# Variants of a helical minibinder against a phage protein

The target was a phage protein, possibly a single domain of it, and the binder was a 64-residue miniprotein with two helices joined by a loop.

Target sequence: MKTLHGRCIRRWKLRFKDICDSKVSSYFRKRDLKGFCRESGVITADAMIEDMAFNNAKFDFDGEYHGWSPEFSKFFDENREKYITEAHLFLNEEATNDEIDDLIEEEISNWN

Starting binder: MTRRELERALKQSRLFHDFIKKLYDYAIANGGKGFTEADLRLLASAIDPFARAIRQLEAELAAQ

The site on the target was mostly helical. It included the aromatic residues Phe28, Phe36 and Trp111, an acidic patch at Glu50 and Asp51, and a loop at Val24 and Ser25. The binder's first helix made most of the starting contacts.

All structures and effects described here were computed predictions, not measurements. Each trial was built on, and compared with, the best design so far, called the current lead.

## The middle of the first helix and the second helix

Trial 1 changed binder leucine 15 to alanine and leucine 43 to tyrosine. The bottom line was much better predicted binding. On the first helix, Ala15 still lay against target Phe36 and Glu39 but gave up target Ser40, which now formed a hydrogen bond with binder Gln12. On the second helix, Tyr43 grazed target Ile19, where leucine had made no lasting contact. The smaller residue at 15 may have let the helix settle better, though this trial could not divide the credit. Both mutations were carried forward.

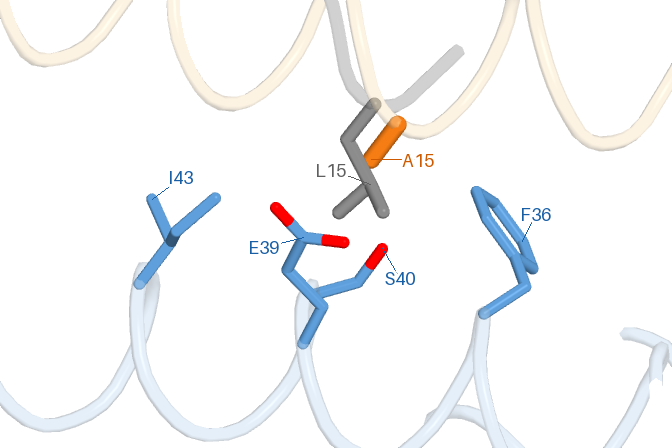
Leucine 15 to alanine, with the old side chain in gray, the new one in orange, and target Phe36, Glu39, Ser40 and Ile43 in blue. The close-ups each come from a single predicted structure, whose polar contacts are dashed; the description keeps to bonds found in a majority of the models.

In trial 2 the mutation was alanine 46 to glutamine, and the computed call was improved binding relative to the current lead. Neither residue at this second-helix position touched the target consistently, so the contacts did not explain the gain. Gln46 was kept.

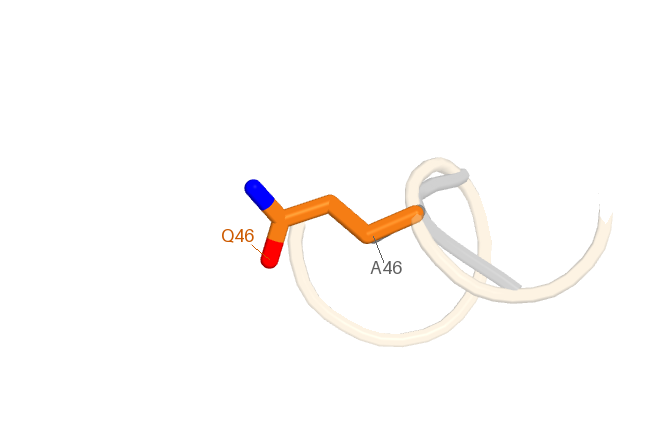
Alanine 46 to glutamine, with no target residue near enough to draw.

Trial 3's mutation, phenylalanine 50 to leucine, severely compromised predicted affinity. Binder Phe50 had rested against target Trp111, whereas leucine hardly reached it. In this background, the smaller side chain apparently could not sustain the second helix's contact with the indole ring. Phe50 stayed.

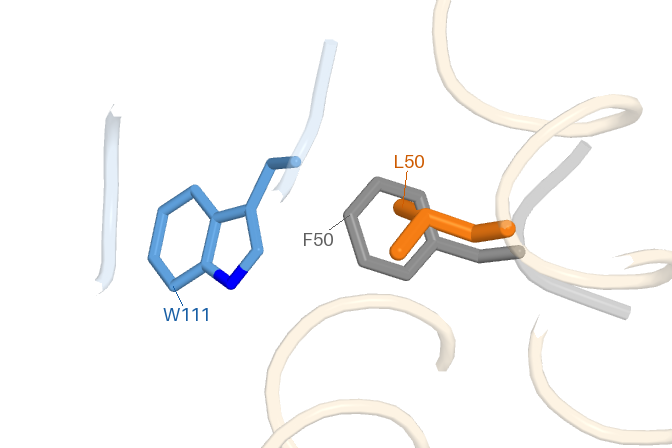
Phenylalanine 50 to leucine beside target Trp111.

## The faces toward target Phe36 and Trp111

Trial 4 evaluated phenylalanine 19 to tyrosine, lysine 22 to methionine and phenylalanine 50 to tyrosine, which together badly hurt modelled binding. Binder Phe19 had sat among target Phe16, Phe28, Asp32, Leu33 and Phe36, Lys22 had formed a salt bridge with target Asp32, and Phe50 had met target Trp111. The variant could not be placed reliably, so its contacts were unknown. Burying a hydroxyl in a largely nonpolar pocket and removing a charge pair were plausible costs. None of the three was kept.

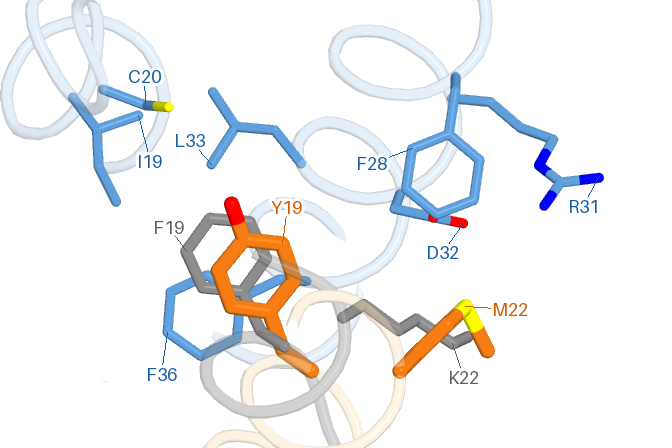
Phenylalanine 19 to tyrosine and lysine 22 to methionine, with target residues including Phe28, Asp32, Leu33 and Phe36.

Trial 5 checked alanine 15 to leucine in silico, and it looked like a downgrade. Leucine touched the same target residues as alanine, Phe36 and Glu39, while binder Arg4 lost contact with target Phe54. The extra bulk found no new partner, and the result suggested that alanine had contributed to the gain in trial 1. Ala15 remained.

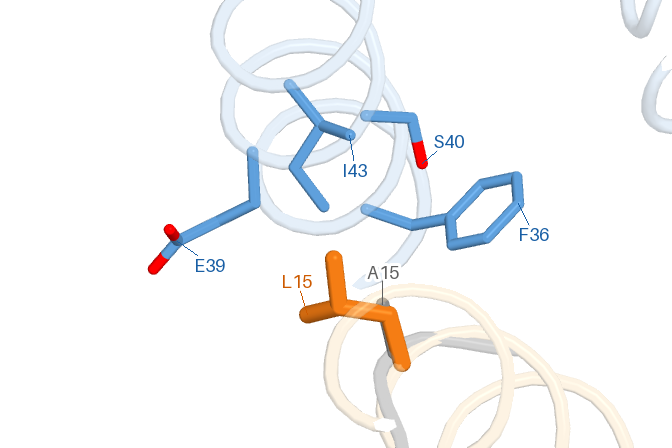
Alanine 15 to leucine near target Phe36, Glu39, Ser40 and Ile43.

For trial 6, proline 49 to asparagine, the bottom line was essentially unaffected predicted binding. Neither residue engaged the target steadily from this second-helix position. Elsewhere, gains such as a hydrogen bond from the binder Gly34 backbone to target Lys23 came with losses such as binder Gln12's contact with target Trp111. The current lead stood.

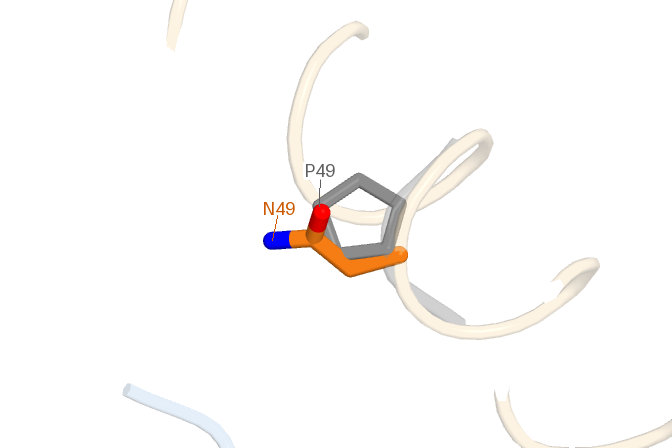
Proline 49 to asparagine, with no target residue within drawing range.

Trial 7 combined alanine 15 to leucine with phenylalanine 16 to alanine, and the computed call was weaker binding. Leu15 again added no partner. Binder Ala16 kept the contact with target Trp111 but lost target Phe36, and binder Arg4 switched its salt bridge from target Asp51 to Glu50. Since Leu15 alone had already been unfavorable, the decline could not be assigned to Ala16. The pair was set aside.

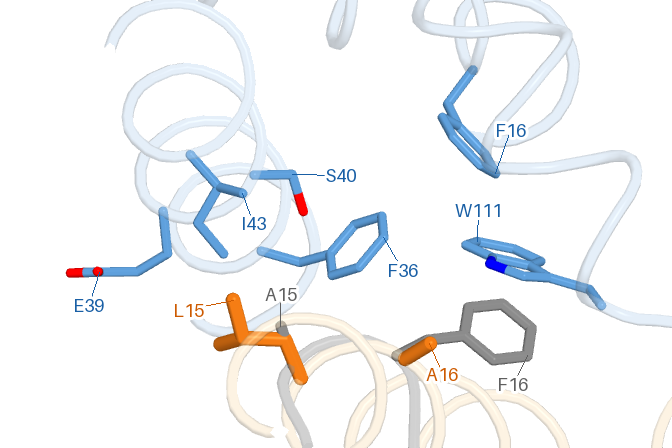
Alanine 15 to leucine and phenylalanine 16 to alanine, with target residues including Phe36, Glu39 and Trp111.

In trial 8, arginine 4 to methionine, alanine 15 to tryptophan and phenylalanine 19 to threonine greatly reduced expected affinity. No dependable pose emerged. The mutations removed the charge that had paired with target Asp51, put a large ring where alanine had met target Phe36 and Glu39, and took the aromatic side chain from the pocket. Any of these could have mattered, and all were dropped.

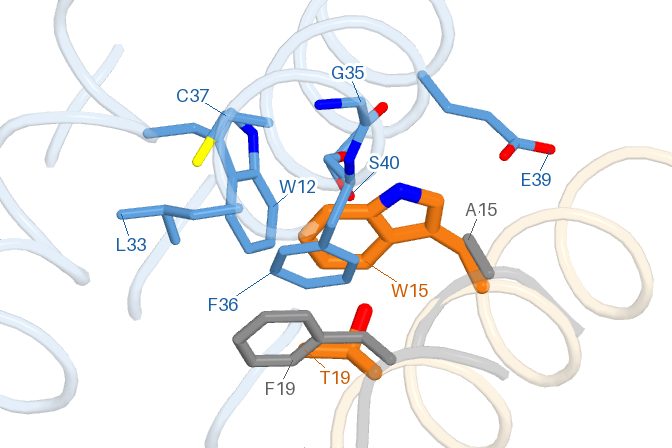
Phenylalanine 19 to threonine and alanine 15 to tryptophan, laid onto the earlier design's pose near target Trp12, Leu33, Phe36 and Glu39.

## The acidic patch and the Ser25 loop

Trial 9 evaluated arginine 8 to phenylalanine, phenylalanine 16 to asparagine and phenylalanine 50 to tyrosine, which neither helped nor hurt predicted binding. Early in the first helix, Phe8 exchanged salt bridges with target Glu50 and Asp51 for packing against Asp46 and Glu50, while still touching Ala47. Binder Asn16 lost target Phe36 but hydrogen-bonded to Glu107, and binder Tyr50 added a hydrogen bond to its contact with target Trp111. The gains may have offset the losses. The current lead was retained.

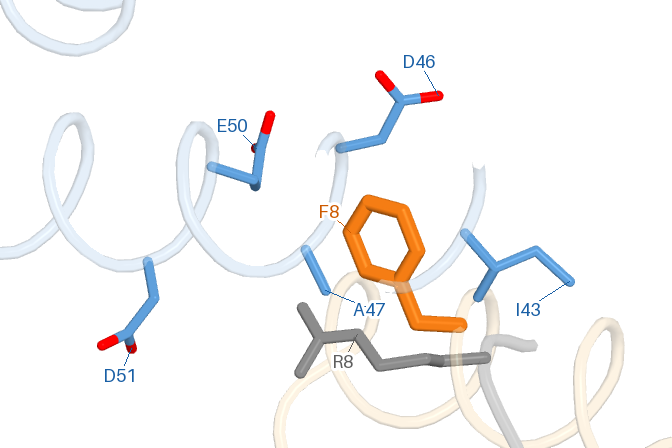
Arginine 8 to phenylalanine among target Ile43, Asp46, Ala47, Glu50 and Asp51.

Checked in silico in trial 10, tyrosine 26 to arginine looked like a large downgrade. Late in the first helix, Tyr26 had lain against target Val24, Ser25 and Phe28 and hydrogen-bonded to the Ser25 backbone. Of these, arginine kept only Phe28, while pairing with target Asp32 and approaching the positively charged target Arg31. The binder shifted, and its Arg8 and Lys22 each lost a salt bridge. Release of the target loop probably cost more than the new charge pair returned. Tyr26 stayed.

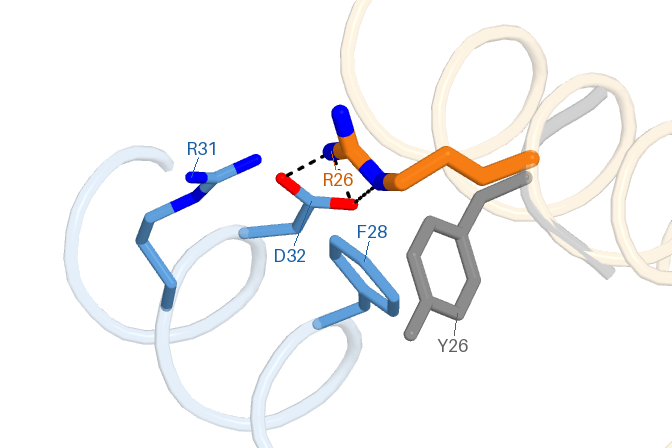
Tyrosine 26 to arginine, with the old binder laid onto the new pose beside target Phe28, Arg31 and Asp32.

## The target's C-terminus and the Ser25 loop

Trial 11 combined phenylalanine 16 to alanine, proline 49 to asparagine and phenylalanine 50 to leucine. The net result was better predicted binding. Binder Ala16 gave up target Phe36, but Ala16, Leu50 and now Ile20 of the binder all met target Trp111. Unlike proline, Asn49 hydrogen-bonded to the backbone of target Trp111 and Asn112.

Alone, Leu50 had been very unfavorable and Asn49 neutral, so the mutations appeared to depend on one another. Removing both rings may have let the target's C-terminus settle within reach of the asparagine amide. All three entered the current lead.

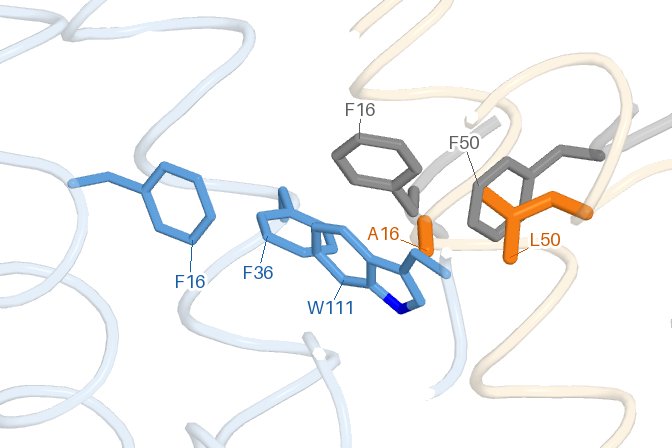
Phenylalanine 16 to alanine and phenylalanine 50 to leucine, with target Phe16, Phe36 and Trp111.

In trial 12 the mutations were tyrosine 26 to aspartate and asparagine 49 to phenylalanine, and the computed call was about unchanged. Asp26 preserved tyrosine's contacts and added a hydrogen bond to target Ser25, suggesting that holding the loop mattered more than having a ring. Phe49 replaced the hydrogen bonds to target Trp111 and Asn112 with packing, and binder Asp39 lost its salt bridge to target Lys23. Neither mutation was adopted.

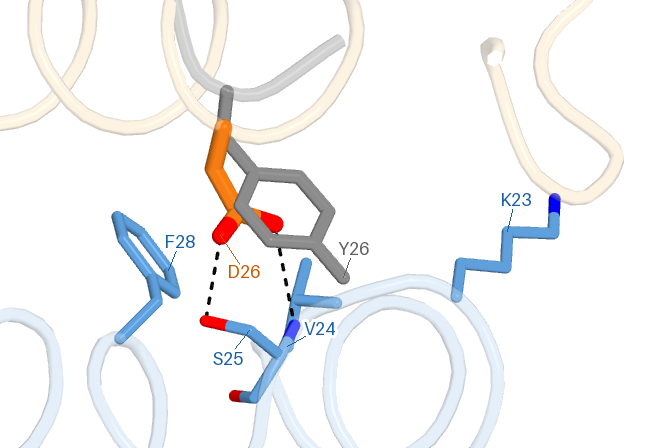
Tyrosine 26 to aspartate beside target Lys23, Val24, Ser25 and Phe28.

Trial 13's mutation, glutamine 46 to valine, spared predicted affinity. In the current lead, Gln46 had come to touch target Trp111 and hydrogen-bond to Asn112. Valine kept only the Trp111 contact, so that hydrogen bond seemed dispensable. Gln46 remained.

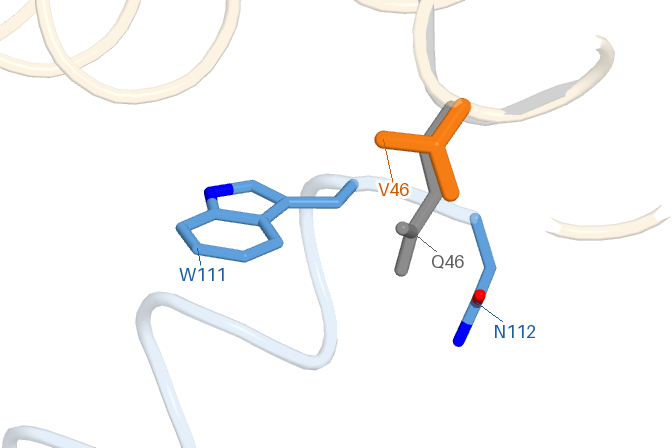
Glutamine 46 to valine beside target Trp111 and Asn112.

## The first helix along target Phe36 and Ile43

Trial 14 evaluated lysine 11 to arginine with alanine 15 to leucine, which made little difference to modelled binding. Arg11 kept target Ile43 but lost Glu39, and Leu15 touched target Phe36 and Glu39 as alanine had. Leucine's earlier penalty did not show, perhaps because of Arg11 or the altered background. The pair was not carried forward.

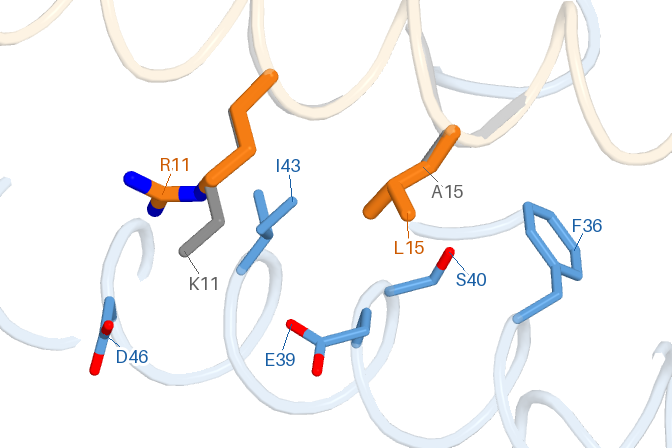
Lysine 11 to arginine and alanine 15 to leucine along target Phe36, Glu39, Ser40, Ile43 and Asp46.

Trial 15 checked alanine 15 to arginine and phenylalanine 19 to tryptophan in silico, and they looked like a major downgrade. Arg15 gained contacts with target Ser40 and Ile43 and a salt bridge to Glu107. Trp19 kept the pocket contacts and also reached target Trp111. These additions did not explain the decline, although target Ser40 now hydrogen-bonded to binder Arg15 instead of Gln12, a possible sign of crowding. Both mutations were rejected.

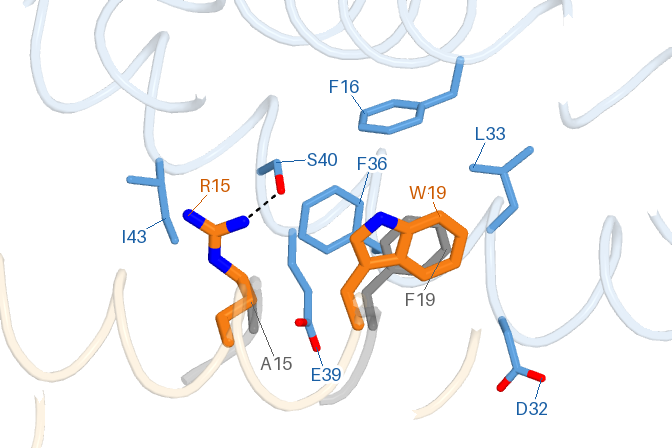
Alanine 15 to arginine and phenylalanine 19 to tryptophan, with target residues including Phe16, Leu33, Phe36 and Ser40.

## The salt bridges and binder position 49

Trial 16 changed arginine 8 to phenylalanine, leucine 23 to isoleucine and asparagine 49 to tryptophan. The bottom line was similar predicted binding. Phe8 again traded salt bridges for packing at the acidic patch, and Ile23 touched target Phe28 as leucine had. Trp49 lay against target Trp111 and Asn112, hydrogen-bonding to the Asn110 backbone instead of theirs. Different chemistry seemed to serve about equally, and the current lead stood.

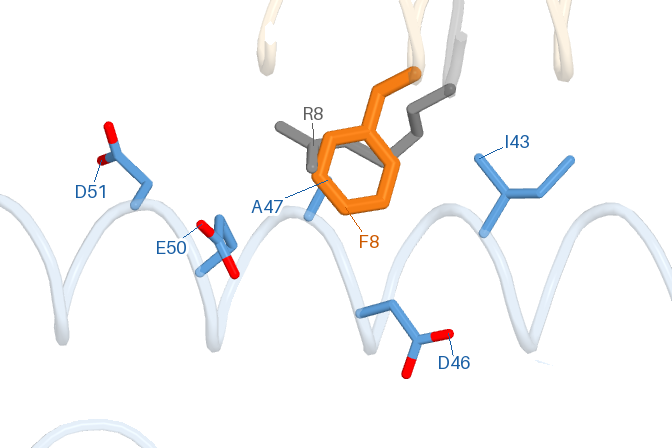
Arginine 8 to phenylalanine facing target Ile43, Asp46, Ala47, Glu50 and Asp51.

In trial 17 the mutation was lysine 22 to glutamate, and the computed call was no real change. The salt bridge to target Asp32 became a close approach of like charges, though Glu22 still touched that residue and also met target Phe28. The original pair may have been worth little, as is common for salt bridges exposed to water. Lys22 was retained.

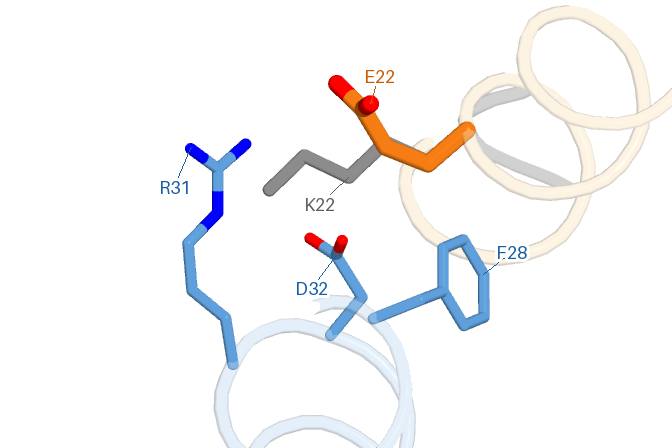
Lysine 22 to glutamate near target Phe28, Arg31 and Asp32.

Trial 18's mutations, aspartate 39 to glutamate and asparagine 49 to tyrosine, left expected affinity about the same. On the second helix, the longer acid preserved the salt bridge to target Lys23. Tyr49 rested against target Trp111 and Asn112, perhaps compensating for the hydrogen bonds lost from binder positions 46 and 49. Neither was kept.

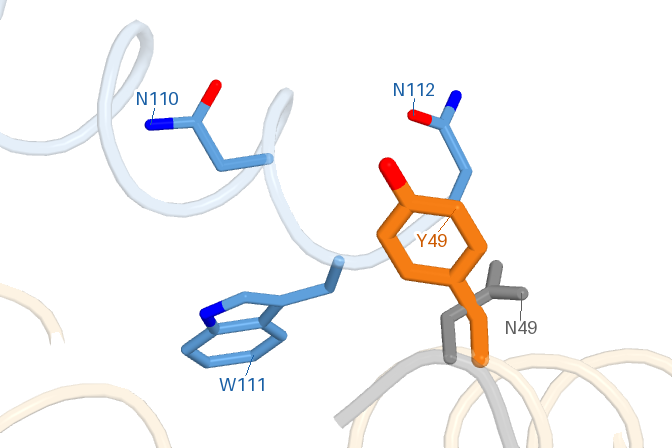
Asparagine 49 to tyrosine beside target Asn110, Trp111 and Asn112.

## The whole interface

The best design came from trial 11, with a confidently modelled interface and far better predicted binding than the start. It carried Ala15, Ala16, Tyr43, Gln46, Asn49 and Leu50.

Final binder: MTRRELERALKQSRAAHDFIKKLYDYAIANGGKGFTEADLRLYASQIDNLARAIRQLEAELAAQ

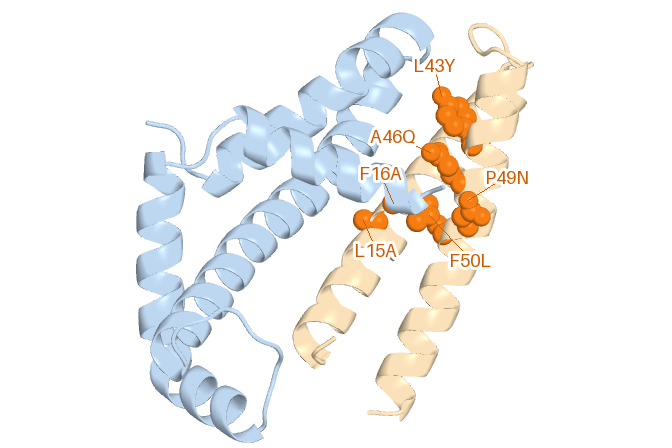
The final complex, with the target in pale blue, the binder in pale orange and side chains that differ from the start as orange spheres.

The predictions favored phenylalanine at binder position 19, in the pocket lined by target Phe16, Phe28, Leu33 and Phe36, with a small residue nearby at binder position 15. Every variant that replaced Phe19 fared far worse, although each carried other mutations. At position 26 they favored a side chain that held the target's Ser25 loop, as tyrosine did and aspartate did in a paired trial.

Around target Trp111, the preferred binder arrangement was Ala16, Asn49 and Leu50 together. Glutamine or valine served at 46, and aromatic residues were tolerated at 49 in the combinations tried. The salt bridges from binder positions 8, 22 and 39 appeared more negotiable. The predictions argued against arginine at 26, enlarging 15 and 19 together, and shrinking 50 without the accompanying changes around target Trp111.